Target, ArsD (arsenical resistance operon trans-acting repressor) from Desulfocurvibacter africanus, possibly a single domain: MPNVIIDLYIPHASCPCSPARNDPKADRFNTLLLDLKEQRPGLAYRVFALNTHFAMFKTNLQVAAVLRDEGHDALPLIFVEGELRFKGSYPVREELEAVLNERENTGRLGA

Starting binder, a nanobody: QVQLQESGGGLVQPGGSLRLSCAASGTISNSIFMGWYRQAPGKERELVASILYGRVTFYAESVEGRFTISRDNVKNTLYLQMNSLKPEDTAMYYCRDFDTDSWGQGTQVTVSS

Structure prediction before any mutation:
């Protein structure tokens, strides 16, 4: 069972049929997630795109509230274990790893 | 159920502008995610722009910077402002309500000299 789940909310899923319309920042971040998953046993991630997973954008009340208040500029939304940690841009590897390492330390120190 | 009626299409010269409207009838609170699609002859229908909560927008790369989607919650109307029109924008344009999976009948946009 995964120990850490990352949930990523984005406006549009990549489509192999139209690669020129794909978001290269999202693609680079997906590559980072794949690499981190290989290095960290128990890391999992889920991707929710508005055009294919609309229901998730309605039923996650935190996502709905942020998007109503901040609009498009709030995307992407990146949750780590249900807590919103990044919004508005994709973190670089070091930023994401810091959050993942904080998660491990919180488990040891009792948060 | 939501009923959708598009208008504002027509014939325009390259470089021109059009504003499409989509009047939605029914409960406005149920139409939180809406968009515009287009279909040129012999091609598949493609998403042009969408808007969630009147705030979160998406644009196809081919129209970004030229088209603007917006919604007027008071009039329950979705808009697509189309500037700098090109012949490749020629298509039937359809309004969609993603929440109810409802479609309008379409409005024709033709860009030619």
């Amino acid at each position: 069972m995964p120990n850490v789940i990352i949930d990523l909310y984005i406006p549009h899923a990549s489509c192999p049929c139209s690669p020129a319309r794909n978001d290269p920042k999202a693609d680079r971040f997906n590559t980072l997630l794949l690499d981190l998953k290989e290095q960290r046993p128990g890391l999992a991630y889920r991707v929710f795109a508005l055009n294919t997973h609309f229901a998730m954008f309605k039923t996650n009340l935190q996502v709905a509230a942020v998007l109503r208040d901040e609009g498009h500029d709030a995307l992407p939304l990146i949750f780590v274990e249900g807590e919103l940690r990044f919004k508005g841009s994709y973190p670089v590897r070091e930023e994401l790893e810091a959050v993942l390492n904080e998660r491990e330390n919180t488990g040891r120190l009792g948060a | 159920q939501v009923q959708l009626q598009e208008s504002g299409g027509g014939l325009v010269q390259p470089g021109g502008s059009l504003r499409l409207s989509c009047a939605a009838s029914g409960t406005i609170s149920n139409s939180i995610f809406m968009g515009w699609y287009r279909q040129a002859p012999g091609k598949e229908r493609e998403l042009v722009a969408s808007i969630l909560y009147g705030r979160v927008t998406f644009y196809a790369e081919s129209v970004e910077g030229r088209f603007t989607i917006s919604r007027d919650n008071v009039k329950n109307t979705l808009y697509l402002q189309m500037n700098s029109l090109k012949p490749e924008d020629t298509a039937m344009y359809y309004c969609r309500d993603f929440d109810t999976d409802s479609w309008g009948q379409g409005t024709q946009v033709t860009v030619s000299s």

Both chains are numbered sequentially as shown, so the nanobody positions do not follow an antibody numbering scheme. Every structure and every outcome described here came from computation, not from an experiment, and whether any of these designs really binds is unknown.

The site under review was a mostly helical face of ArsD. Its greasy part was built from F54, A55, F57, A64 and L67. Positive charge came from R21, K58 and R68, and negative charge from D69 and E70. H72 sat near one edge, and the loop residues C17, S18, L50, N51 and G71 filled in around the helices. The binder's candidate contact residues lay mainly in its three CDR loops. The starting design had no reliable predicted pose, so its contacts could not be read at the outset.

Mutant 1: Y53->N

Y53->N, in CDR2, was predicted to be unfavorable for binding, and the starting design stayed the running best. Neither version gave a dependable pose, so no contact could be compared. The mutation replaced a large aromatic side chain with a small polar one. On a site with this much greasy surface, that loss of bulk may have been the cost.

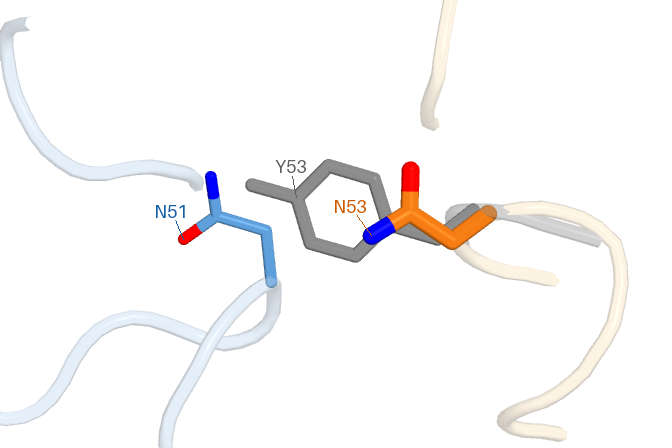
Close-up of Y53->N with the old binder laid onto the new pose, showing the old side chain in gray, the new one in orange and target residue N51 in blue. In every panel, a dashed line is a polar contact in that particular model; the discussion ignores those that don't recur across predictions.

Mutant 2: F33->V/R55->K/F58->Y

The variant F33->V/R55->K/F58->Y behaved in the model as a compromised binder, and the starting design was kept. F33 sat in CDR1, R55 and F58 in CDR2. Again there was no trustworthy pose before or after. F33->V cut away an aromatic ring, R55->K kept the positive charge but changed the group carrying it, and F58->Y added a hydroxyl. With three mutations made together, the loss could not be assigned to any one of them.

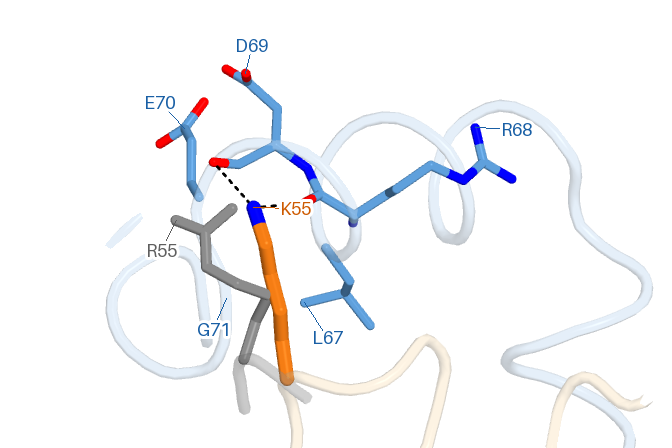
Close-up of R55->K with target residues L67, R68, D69, E70 and G71.

Mutant 3: D99->V

After D99->V, in CDR3, the binder was expected to show a loss in affinity relative to the running best, which remained the starting design. The contacts were still unreadable on both sides. The mutation removed a negative charge, and the site carried K58 and R68, so a lost charge attraction was a reasonable inference, though no more than that.

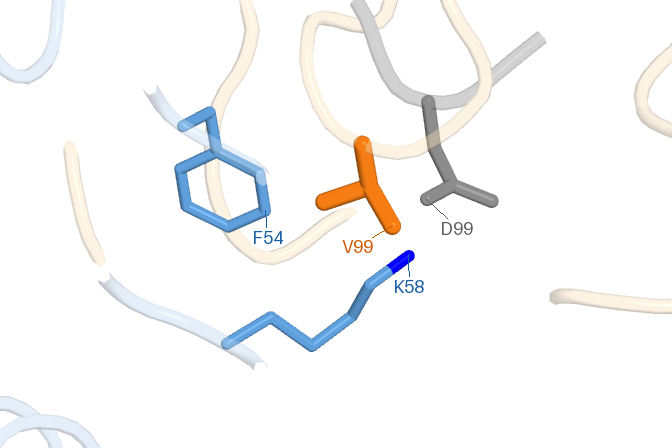
Close-up of D99->V with target residues F54 and K58.

Mutant 4: I32->D

Predicted engagement of the target by the I32->D variant intensified, and this mutant became the running best. The position was in CDR1. I32 had no readable contacts, whereas D32 rested against K58 and formed salt bridges with both K58 and R68. Swapping a greasy side chain for a negative one probably suited this positively charged patch.

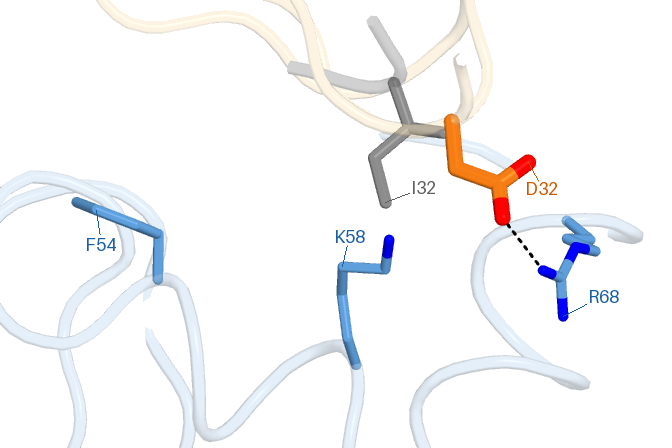
Close-up of I32->D with target residues F54, K58 and R68.

Mutant 5: Y53->V/R55->I/F58->K

Y53->V/R55->I/F58->K likely disfavored complex formation, by a large predicted margin, so the I32->D design was retained. In that running best, the Y53 side chain hydrogen-bonded to the backbone of F57 and lay against A64, L67 and R68. The R55 side chain hydrogen-bonded to the backbone of R68, D69 and E70 and touched G71, while F58 sat against H12. None of these contacts could be confirmed in the mutant, whose pose was unreliable. Neither V53 nor I55 could supply side-chain hydrogen bonds, which may have contributed, but the three mutations were not separated.

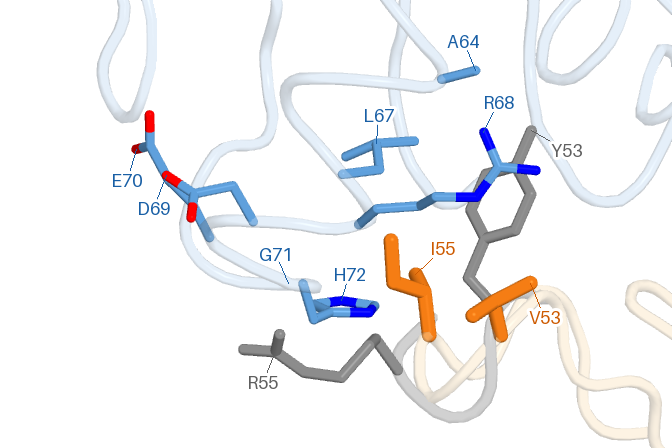
Close-up of R55->I and Y53->V, laid onto the earlier design's pose, with target residues A64, L67, R68, D69, E70, G71 and H72.

Mutant 6: Y53->R/R55->G/D99->N

Checked in silico, Y53->R/R55->G/D99->N looked like a severe downgrade, and the running best did not change. The mutations touched three working residues: Y53 on F57, A64, L67 and R68; R55 on the backbone of R68, D69 and E70; and D99, which formed a salt bridge with K58. No dependable contacts remained to read afterwards. G55 had no side chain to replace the arginine and N99 had no charge, so several losses could have added up, in shares that could not be told apart.

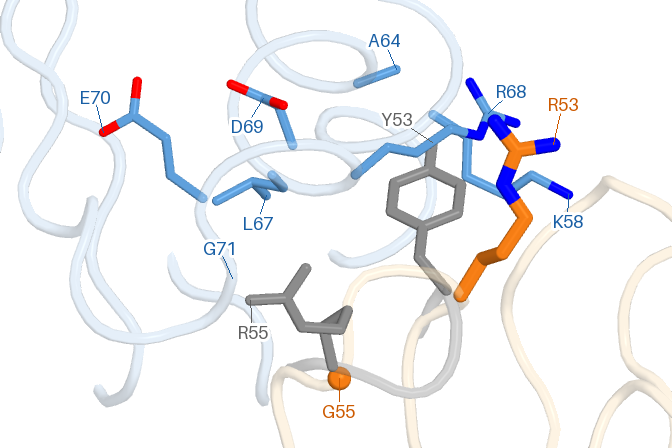
Close-up of R55->G and Y53->R, laid onto the earlier design's pose, with target residues K58, A64, L67, R68, D69, E70 and G71.

Mutant 7: F33->L/T57->S

F33->L/T57->S was predicted to be unfavorable for binding, so the I32->D design was carried on. F33 lay against the target's F54, and L33 did the same. In CDR2, T57 made only slight contact with H72, as did S57. The contact lists therefore did not explain the drop. Leucine lacks the aromatic ring of phenylalanine, which may have made for a poorer match to F54, but the pair left each mutation's share open.

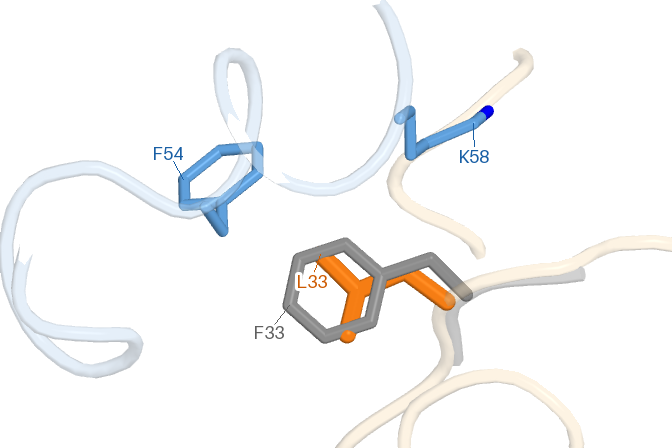
Close-up of F33->L with target residues F54 and K58.

Mutant 8: F33->L

The variant F33->L, now tested alone, behaved in the model as a compromised binder, and the running best held. L33 again rested on F54, just as F33 had. This isolated the mutation: losing the aromatic ring was enough for a predicted loss without any change at T57. The contacts themselves still showed no difference, so the ring remained an inferred reason.

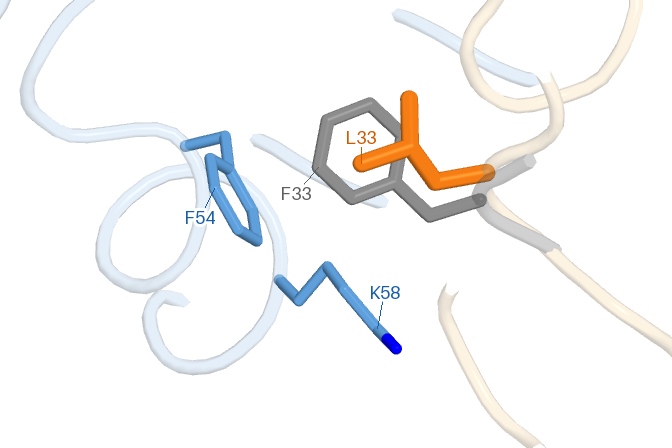
Close-up of F33->L, made as a single mutation, with target residues F54 and K58.

Mutant 9: S50->Q/Y53->F/F58->N

After S50->Q/Y53->F/F58->N, all in CDR2, the binder was expected to show a gain in affinity over the running best, and it took that place. S50 had made no steady contact, while Q50 reached F54. F53 gave up the hydrogen bond to the backbone of F57 but kept A64, L67 and R68 and added K58. F58 had sat against H12; N58 instead hydrogen-bonded through its side chain to the backbone of L50 and lay beside L50, N51 and F54. Elsewhere, F33 gained A55, L52 gained F54 and R55 gained E70, while F98 lost F54. The broader contact with the target was a plausible reason, but the three mutations shared the credit.

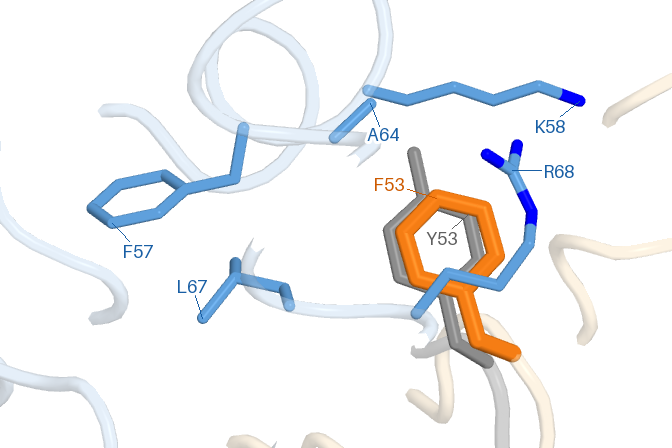
Close-up of Y53->F with target residues F57, K58, A64, L67 and R68.

Mutant 10: T57->A

Predicted engagement of the target by the T57->A variant intensified, and the mutation was carried forward. The contacts pointed the other way. T57 had hydrogen-bonded to H72, including through its own backbone, whereas A57 only grazed L50 and F54, and R55 lost its contact with E70. Nothing in the contacts explained the gain. It did suggest that the hydrogen bonds to H72 were not essential.

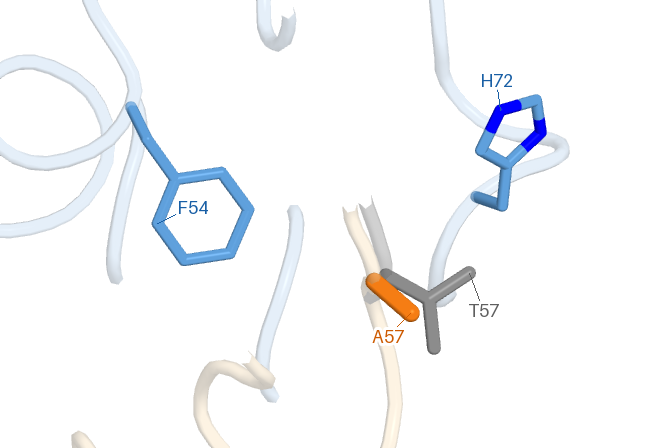
Close-up of T57->A with target residues F54 and H72.

Mutant 11: L52->W

L52->W, in CDR2, likely disfavored complex formation, with a large predicted loss, and the running best stood. L52 had nestled against F54, F57 and K58. With W52 the pose was no longer reliable. Tryptophan is greasy too, but much bigger, so the likeliest inference was that it did not fit the space leucine had filled.

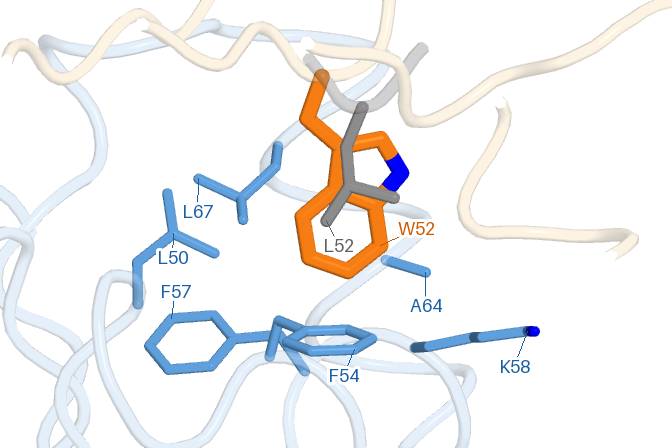
Close-up of L52->W with target residues L50, F54, F57, K58, A64 and L67.

Mutant 12: F53->H

Checked in silico, F53->H looked like a binder downgrade, and a large one, so F53 was kept. The phenylalanine had covered K58, A64, L67 and R68; the histidine gave no dependable contacts. Histidine still has an aromatic ring, but a smaller and more polar one, which probably sat less well against A64 and L67 and beside two positively charged residues.

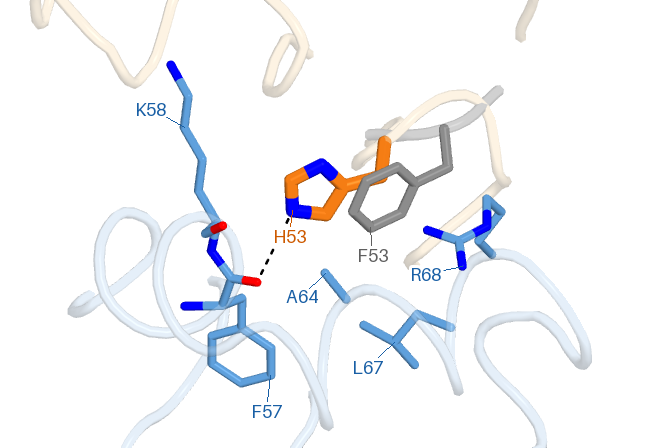
Close-up of F53->H with target residues F57, K58, A64, L67 and R68.

Mutant 13: F33->Y/I51->D

F33->Y/I51->D was predicted to be favorable for binding and became the running best. Y33 kept F33's contacts with F54 and A55 and added K58. In CDR2, position 51 only skimmed F54, whether as I51 or as D51. Nearby, V56 gained F54 and lost G71. Tyrosine keeps the aromatic ring and adds a polar group, which may have suited a spot shared by F54 and K58. Since the two mutations came together, the part played by I51->D was unknown.

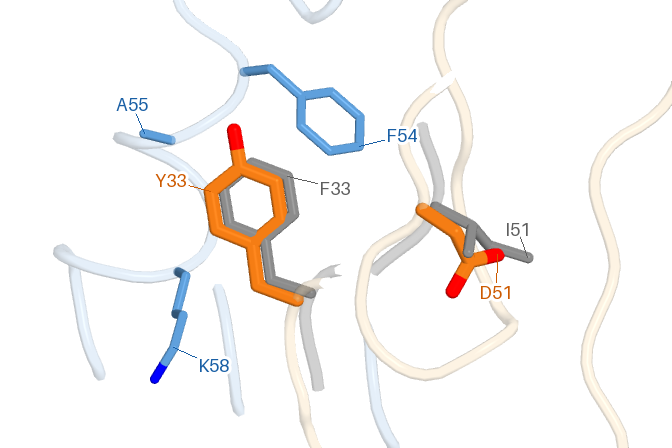
Close-up of F33->Y and I51->D with target residues F54, A55 and K58.

Mutant 14: L52->I/N58->K/D99->E

The variant L52->I/N58->K/D99->E behaved in the model as a badly compromised binder, so the running best was unchanged. The pose itself shifted. L52 had touched F54, F57 and K58, but I52 met L67 and R68. N58 had sat by L50 and F54, but K58 of the binder hydrogen-bonded to the backbone of D69 and lay along D69 and E70. D99 lost its salt bridge with the target's K58; E99 made a backbone-to-backbone hydrogen bond with N51 and rested on F54. The new contacts evidently did not compensate, and which mutation moved the pose could not be determined.

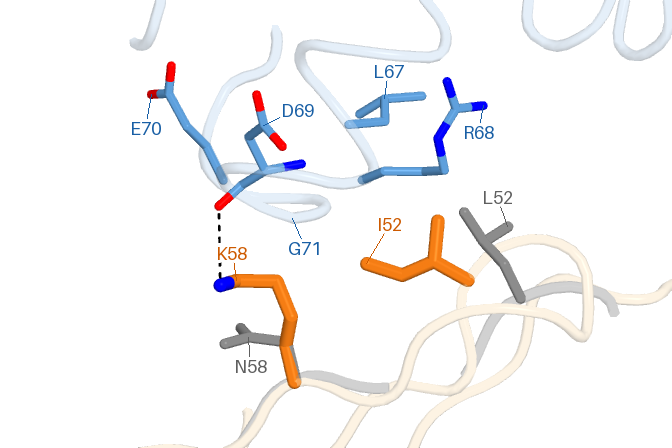
Close-up of N58->K and L52->I, with the old binder laid onto the new pose and target residues L67, R68, D69, E70 and G71.

Mutant 15: D32->W/V56->E

After D32->W/V56->E, the binder was expected to show a large loss in affinity relative to the running best, which was kept. D32 had held salt bridges with K58 and R68, and V56 had rested against L50, F54, L67 and H72. Neither replacement gave a reliable contact. One mutation removed a charge that the site appeared to use, and the other put a charge into greasy surroundings. Either could have done the damage.

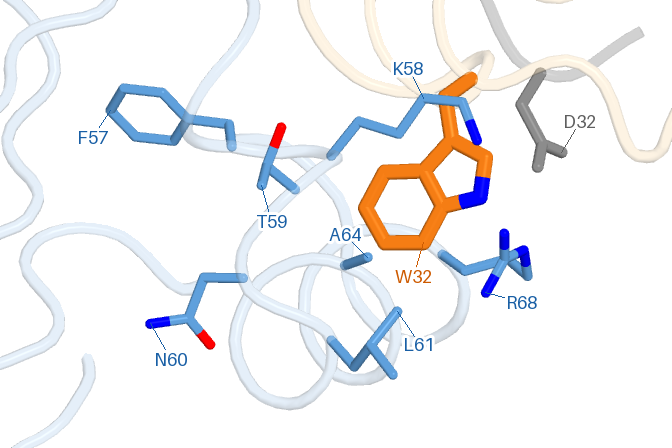
Close-up of D32->W, laid onto the earlier design's pose, with target residues F57, K58, T59, N60, L61, A64 and R68.

Mutant 16: D99->F

Predicted engagement of the target by the D99->F variant waned sharply, and D99 stayed in the running best. D99 had formed a salt bridge with K58, and F99 offered no dependable contact. As a single mutation, this one could be read directly: an uncharged ring could not replace the charge pairing, which was the probable reason for the loss.

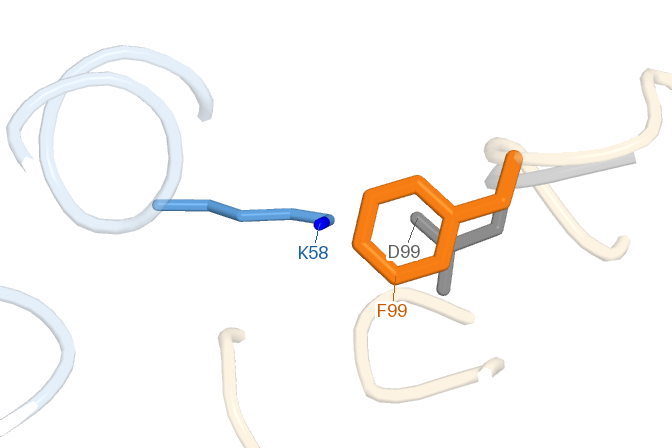
Close-up of D99->F, laid onto the earlier design's pose, with target residue K58.

Mutant 17: L52->D/R55->E/N58->M

L52->D/R55->E/N58->M likely disfavored complex formation, again by a large predicted margin, and was not carried forward. L52 had covered F54, F57 and K58. R55 had touched L67, R68 and G71 and hydrogen-bonded to the backbone of R68, D69 and E70. N58 had lain by L50 and F54. None of this could be recovered with confidence. Placing a negative charge at 55, near D69 and E70, was a plausible problem, as was a charge at greasy position 52, but the trio did not separate them.

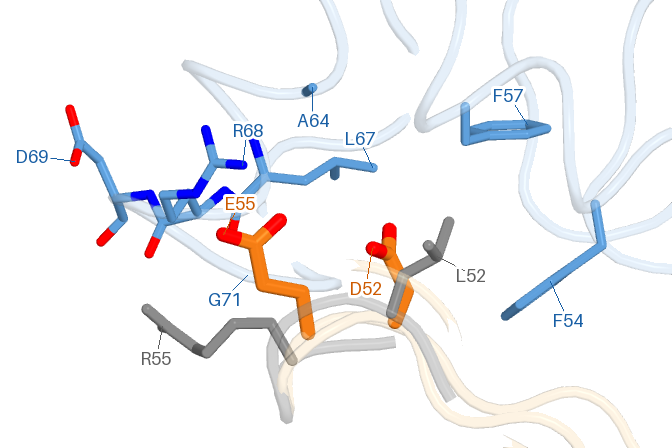
Close-up of R55->E and L52->D, laid onto the earlier design's pose, with target residues F54, F57, A64, L67, R68, D69 and G71.

Mutant 18: F53->L

Checked in silico, F53->L looked like a large binder downgrade, so F53 was retained. L53 still reached A64, L67 and R68 but lost K58. Two neighbors suffered as well: D32 no longer rested against K58, and R55 lost its hydrogen bond to the backbone of D69. Leucine is greasy but smaller and not aromatic, so it probably covered this surface less completely.

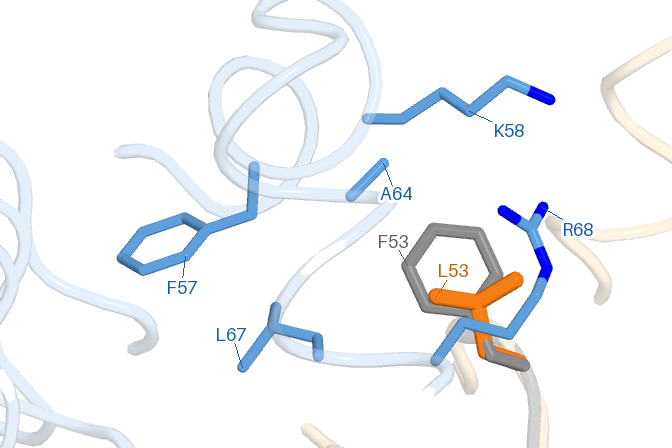
Close-up of F53->L with target residues F57, K58, A64, L67 and R68.

Where the design ended

The overall best was the mutant 13 design, which carried I32->D, F33->Y, S50->Q, I51->D, Y53->F, T57->A and F58->N. It was predicted to be far better than the starting design, with a confident modelled interface.

Final binder: QVQLQESGGGLVQPGGSLRLSCAASGTISNSDYMGWYRQAPGKERELVAQDLFGRVANYAESVEGRFTISRDNVKNTLYLQMNSLKPEDTAMYYCRDFDTDSWGQGTQVTVSS

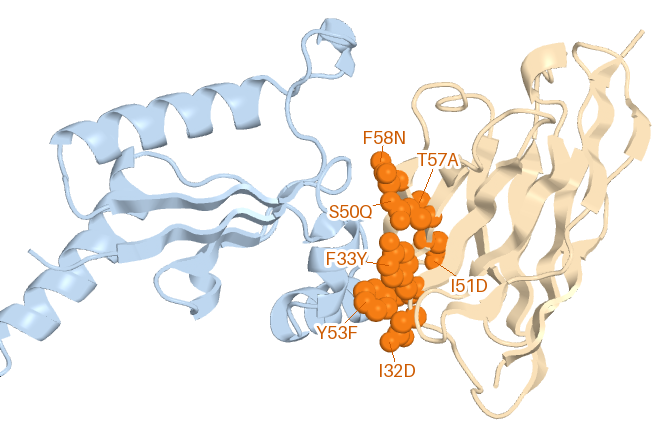
The whole final complex, with the target in pale blue, the binder in pale orange and the side chains that differ from the start shown as orange spheres.

What this target wanted from a binder

The predictions favored negative charge facing K58 and R68. D32 paired with both, and D99 paired with K58. Losing the charge at 99 hurt in both single mutants, V and F. Glutamate kept the charge but was tried only alongside other mutations, so its own effect stayed open.

At position 53 they favored a large, nonpolar aromatic. Asparagine, histidine and leucine each lost ground alone, while phenylalanine arrived as part of a favorable trio. Position 33 also favored an aromatic ring: leucine lost alone, and tyrosine came in with I51->D.

L52 was best left as leucine. Tryptophan failed alone, while isoleucine and aspartate failed only in company. R55 was worth keeping for its hydrogen bonds to the backbone of R68, D69 and E70, although every replacement there was tested in a group. V56 suited its greasy pocket, with the same doubt about its one replacement.

N58 and Q50 belonged to a favorable trio, so their individual value was unproven. T57->A helped alone for reasons the contacts did not show. In the unchanged framework, E64 formed a salt bridge with R21 and E61 hydrogen-bonded to S18; neither was tested, and both seemed sensible to preserve.

The predictions advised against neutralizing D99, trimming the aromatics at 33 and 53, or enlarging L52. They also gave reason for caution, though less certainty, about putting charge at 52 or 56 or replacing R55.